User: How can a binder grip a site that mixes exposed strand backbone, hydrophobic patches and charged side chains? My target is a DUF2459 domain-containing protein from an unclassified Pseudomonas.

Target: MFRVEFGWGDEDFYRAPQATLSPALRALFGSTATVLHAVKIDADPRRRFAASEVIEVRVTEDGYRRLLAFVAGTFTHSATGTLVVLGPGLYGESRFYQAEGRYSLFYTCNTWVAEALAASNCPMSPAAVITAGNLMSQLRRATGGGASCLATR

Starting minibinder: MKKKKKNYKLEIRHDYEDSPGGSSSLILFKEAIDELIKKVEKGEDDDDEDVYLLIRILKKDKK

Backbone model:
């Protein structure tokens, strides 16, 4: 059984990770292009990414469908309706795809994940999420420290 | 009466040292990917559209 990891971010940061002189300056004026990084994962991500924290979250069927619609809507489609493939990804079996949305000081990859969770009916405030710590803090609150997003409003 | 209730799971990966402020990504299981493929590849009856699923493209990379 496999999984797919989706990361969203600025094309320059993702595909050309060499340090640039003014990453903060580019963030102030907004990124011009964003990408989705899709990675096929054949093993447990906790073993594959030992330095990362991996959190399981459970959502309702309705939340799942909304989350998928959000993820699907993040891909840019060509005039013929196909995905726009930009090239090989950073590691493993992976690819970069052209994505919708703009990366900025106020909208990061962490914000994007928070929006996916909000779409799945998790009680998230994506506008308040900039860092991974912000996201984790909201996620713990949204699940009450468990694995399931709170269903009631 | 208890209805058949499907709860889907997903995973969130946090990498606190990847960049300033850390990074996060969304991990979807095969069941979620299969559902996405079904909707996107052929379109539903009202969703008939030309689509190239990222997952089918990833699978074709192994050629």
């Amino acid at each position: 059984m496999f999984r797919v990891e989706f990361g969203w971010g600025d094309e320059d940061f993702y595909r050309a990770p060499q340090a640039t002189l003014s990453p903060a300056l580019r963030a102030l004026f907004g990124s011009t292009a964003t990408v989705l990084h899709a990675v096929k994962i054949d093993a447990d991500p906790r073993r594959r990414f030992a330095a990362s924290e991996v959190i399981e979250v459970r959502v309702t069927e309705d939340g799942y469908r909304r989350l998928l619609a959000f993820v699907a809507g993040t891909f840019t489609h060509s005039a013929t309706g196909t995905l726009v493939v930009l090239g090989p990804g950073l590691y493993g079996e992976s690819r970069f795809y052209q994505a919708e949305g703009r990366y900025s000081l106020f909208y990061t990859c962490n914000t994007w994940v928070a929006e996916a969770l909000a779409a799945s009916n998790c009680p998230m405030s994506p506008a308040a999420v900039i860092t991974a710590g912000n996201l984790m803090s909201q996620l713990r609150r949204a699940t009450g420290g468990g694995a399931s997003c709170l269903a009631t409003r | 009466m208890k209805k058949k209730k499907k709860n889907y799971k997903l995973e969130i990966r946090h990498d606190y040292e990847d960049s300033p402020g850390g990074s996060s990504s969304l991990i979807l299981f095969k069941e979620a990917i299969d559902e996405l493929i079904k909707k996107v590849e052929k379109g539903e009856d009202d969703d008939d559209e030309d689509v190239y699923l990222l997952i089918r493209i990833l699978k074709k990379d192994k050629k």

Reply: It has to satisfy polar groups while covering greasy ones. This design pairs two strands with target strands and lays two helices against the surface nearby. Every structure and outcome here is computed, with no experimental confirmation.

User: In the first round, is I12V an improvement or a regression?

Reply: Neither; predicted binding is on par, so the starting design remains the current lead. The smaller valine keeps the binder's first strand hydrogen-bonded to target I55, still meets V113 and L117, and adds L139.

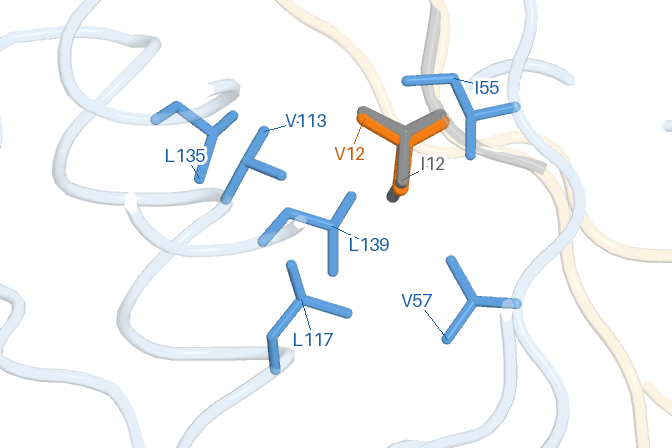
I12V beside target V113, L117 and L139, with the old side chain gray, the new one orange and target residues blue. Each close-up shows one of several predicted models, with close polar atoms joined by dashes; only those that persist from model to model count as bonds in the text.

User: How would you categorise K6R, Y8F and I27V together?

Reply: As affinity-neutral in the prediction, so they are dropped. Binder position 6 loses its backbone bond to target E61, and the shortened position 27 leaves target P45. Phenylalanine preserves the tyrosine ring's contacts with target E61 and Y64.

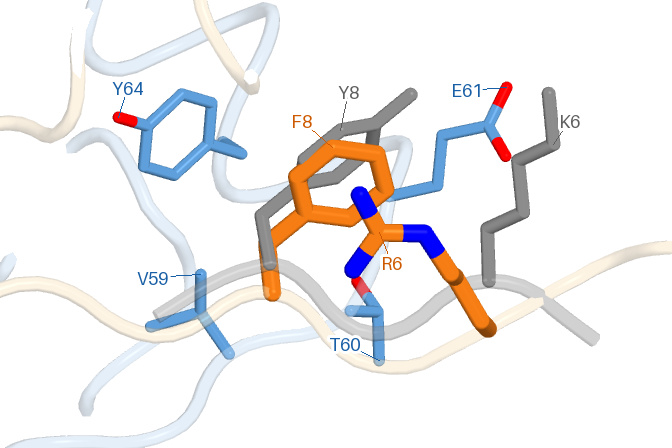
Y8F and K6R near target V59, E61 and Y64.

User: What does I57K do to affinity?

Reply: Nothing meaningful is predicted, and the lead stands. In the binder's second helix, a nonpolar contact with target R95 gives way to a nearby like charge, which flexible lysine may accommodate.

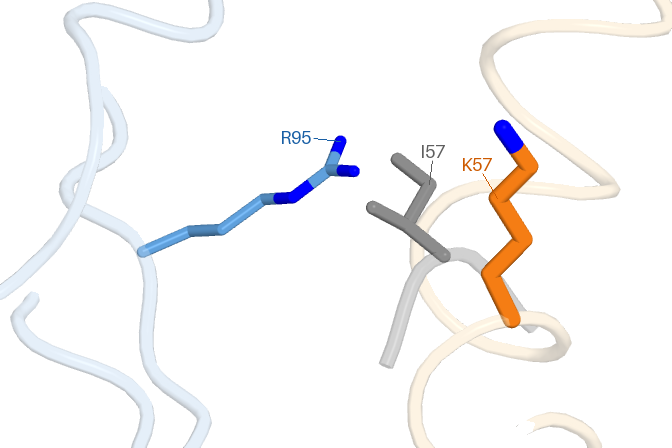
I57K near target R95, with the old binder overlaid on the new pose.

User: Tell me whether S23T affects binding.

Reply: It isn't predicted to, so serine stays. Threonine's extra methyl firms up a glancing contact with target C109, apparently too small a change to matter.

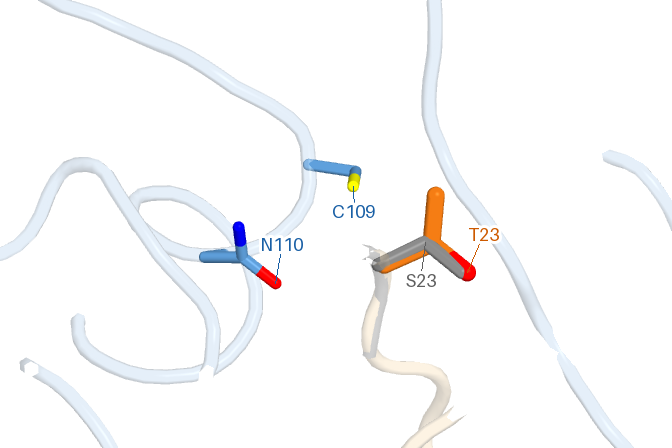
S23T beside target C109 and N110.

User: Is K62A a step forward or back?

Reply: Neither; it is modelled on par with the current lead and set aside. The lysine in the binder's tail rests against target E93, whereas alanine finds no lasting partner.

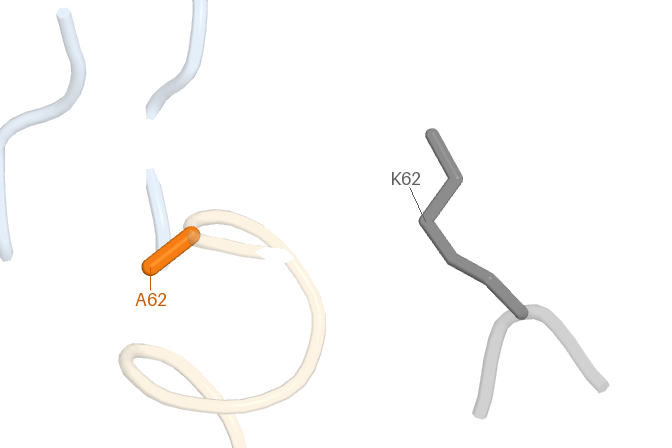
K62A, with the old binder overlaid on the new pose and no target residue close enough to draw.

User: Categorise K62P, then.

Reply: Predicted affinity-neutral, and not kept. Proline also gives up target E93, so both mutations suggest that this lysine contributes little.

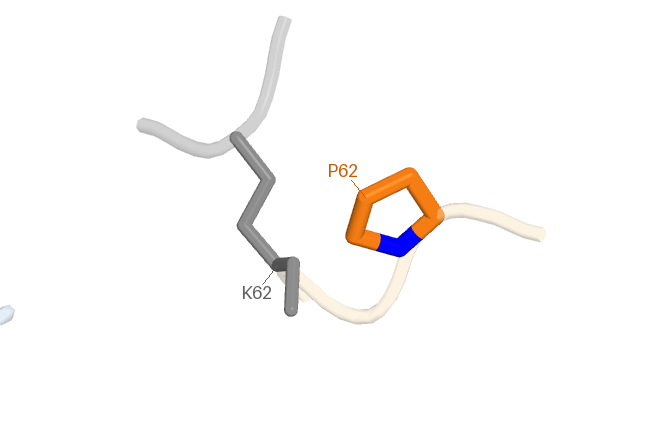
K62P, with the old binder superimposed on the new pose and no target residue within drawing range.

User: What do S25G, I27Y and Y52R do to affinity?

Reply: Computed affinity holds steady, leaving the lead unchanged. In the binder's second strand, glycine loses serine's hydrogen bond to target E5, while the new tyrosine makes one to E5 and reaches I41. These effects may cancel. Binder position 52 has no settled target contact before or after.

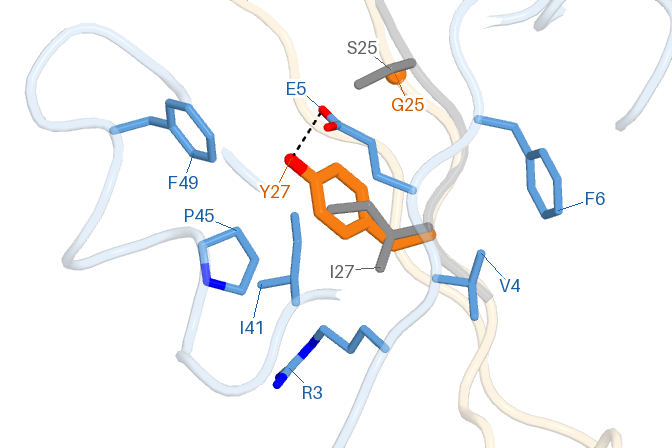
I27Y and S25G among target R3, E5, I41 and P45.

User: Does K6E affect binding?

Reply: It doesn't appear to in the prediction, so lysine stays. The binder loop loses its backbone bond to target E61 and only grazes R58. As with K6R, that bond seems dispensable.

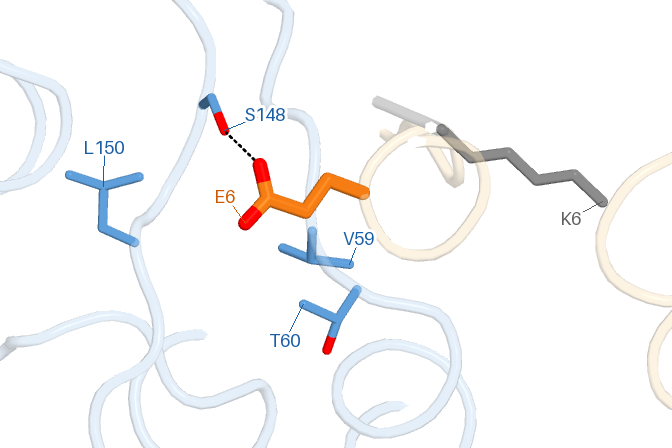
K6E near target V59, T60 and L150, with the old binder overlaid on the new pose.

User: Is L26T an improvement or a regression?

Reply: A large predicted regression, and it is discarded. Leucine sits in the binder's second strand, pairing its backbone with target F6 and pressing its side chain against W112. Shorter, polar threonine plausibly suits that hydrophobic spot poorly, but the variant has no reliably modelled arrangement, so its contacts are unknown.

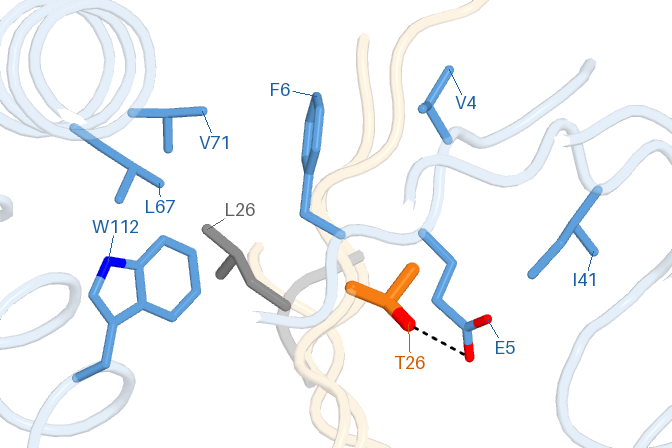
L26T amid target F6, L67, V71 and W112.

User: Categorise the round combining I12V, D45I and D61F.

Reply: Strongly affinity-enhancing in the prediction; this becomes the current lead. Neither loop aspartate holds a stable target contact. Now binder I45 lies against target E61 and R65, and binder F61 nestles among target F2, V4, A38, V39, K40 and E93. Binder V12 keeps its backbone pairing with target I55.

Since I12V alone is neutral, the gain probably comes from covering nonpolar surface with the new loop residues, though this round cannot divide the credit.

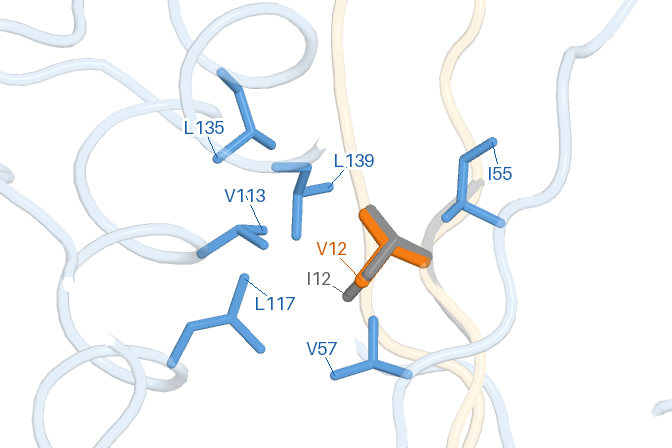
I12V with target I55, L117 and L139.

User: What does Y8S do to affinity?

Reply: It lowers predicted affinity, so tyrosine stays. Serine keeps the backbone bond to target V59 and still touches Y64, but loses both packing and a hydrogen bond with E61. Phenylalanine is tolerated here in the earlier combination, suggesting that the ring matters more than its hydroxyl.

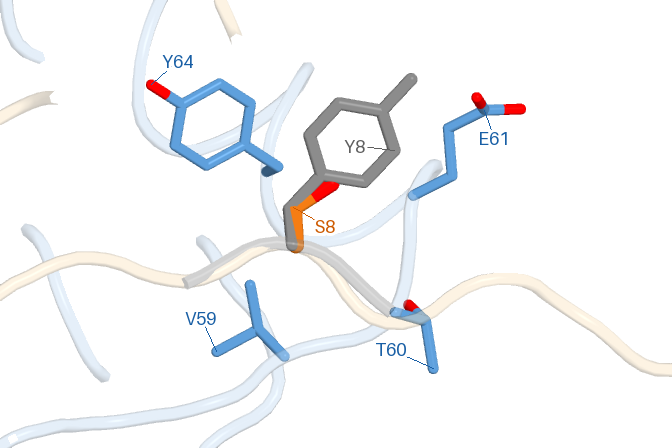
Y8S beside target V59, E61 and Y64.

User: Tell me whether V12T affects binding.

Reply: No real effect is predicted, and valine is retained. Threonine has a similar branched shape and keeps the contacts with target I55, L117 and L139. Shape may count for more than strict hydrophobicity here.

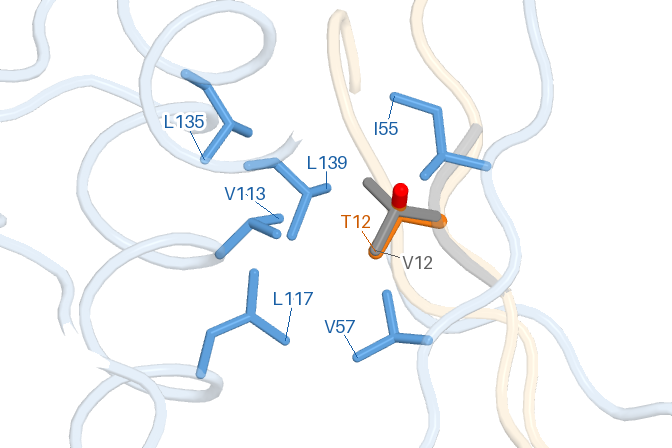
V12T among target I55, L117 and L139.

User: Is E31D better or worse than the current lead?

Reply: Neither; modelled binding is on par, and the lead stands. Both acids, in the binder's first helix, lean on target M1, so the extra length seems unimportant.

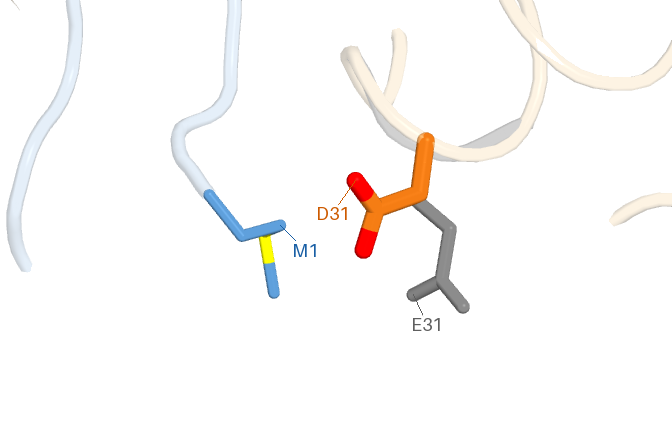
E31D next to target M1.

User: Which category does D50K fall into?

Reply: Predicted affinity-enhancing, so it joins the lead. Both side chains only skim target A69, A72 and G73, so the local contacts don't explain the gain. Elsewhere, binder L28 picks up target L67 and binder I57 meets target Y97, which might reflect slightly different seating.

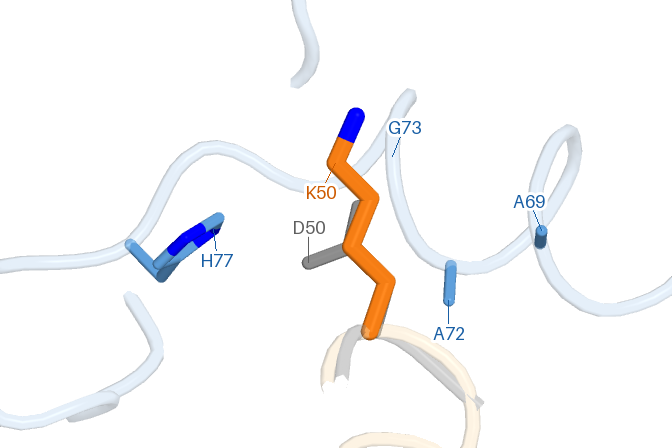
D50K near target A69, A72, G73 and H77.

User: What does L53S do to affinity?

Reply: It raises predicted affinity and is carried forward. Leucine, on the binder's second helix, touches target A72 and L83. Serine keeps the L83 contact and hydrogen-bonds to target H77, so a small polar group may suit this spot better. Binder D47 also gains a salt bridge to target R65, which could contribute.

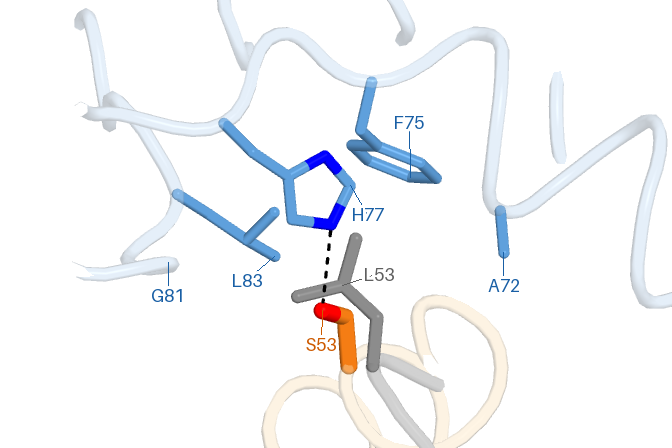
L53S beside target A72, H77 and L83.

User: Tell me whether F61V affects binding.

Reply: It seems to: predicted binding weakens sharply, so phenylalanine stays. Valine touches only target K40, abandoning F2, V4, A38, V39 and E93. It is probably too short to fill the space that the ring occupies, which supports a major role for D61F in the earlier combined gain.

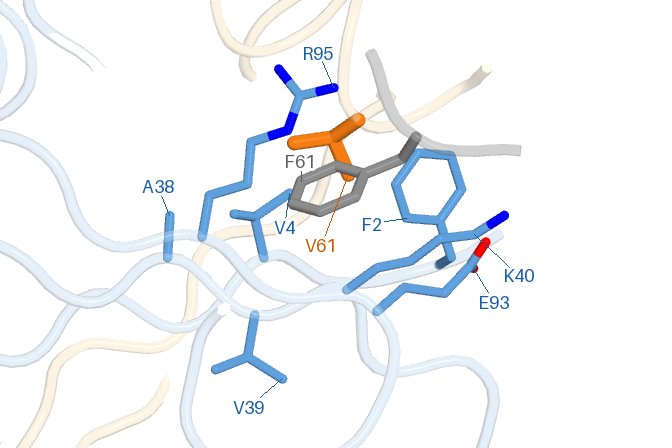
F61V among target F2, V4, A38, V39, K40 and E93.

User: Which design comes out best overall?

Reply: The one carrying I12V, D45I, D50K, L53S and D61F, which is predicted to bind far better than the start.

Final sequence: MKKKKKNYKLEVRHDYEDSPGGSSSLILFKEAIDELIKKVEKGEIDDDEKVYSLIRILKKFKK

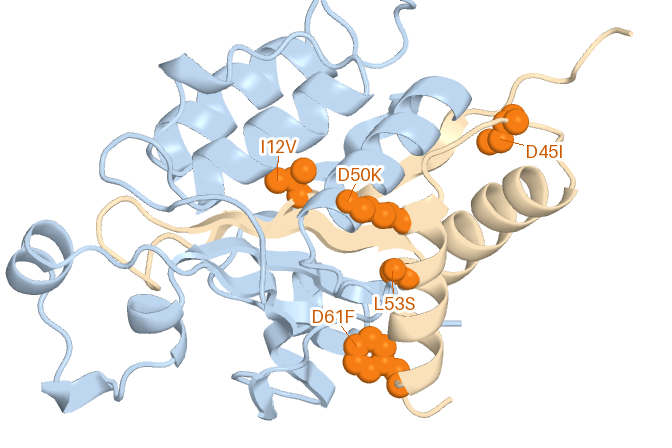
The whole final complex, with the target pale blue, the binder pale orange and side chains that differ from the start as orange spheres.

User: So what does this target want from a binder?

Reply: The predictions favor two binder strands paired along target E53 to V59 and F2 to F6, supported by well-fitted hydrophobic side chains. On the binder, that means an aromatic ring at position 8 against target E61 and Y64, leucine at 26 against target W112, and phenylalanine at 61 reaching target F2 and V4.

They also favor serine at binder position 53, bonding to target H77, and lysine over aspartate at 50, for unclear reasons. Isoleucine at binder position 45 may help, but is never tested alone. Binder positions 6, 12, 23, 31, 57 and 62 tolerate the substitutions tried. The changes to avoid are those that shrink the side chains at 8, 26 or 61, even when, as with F61V, the replacement is still hydrophobic.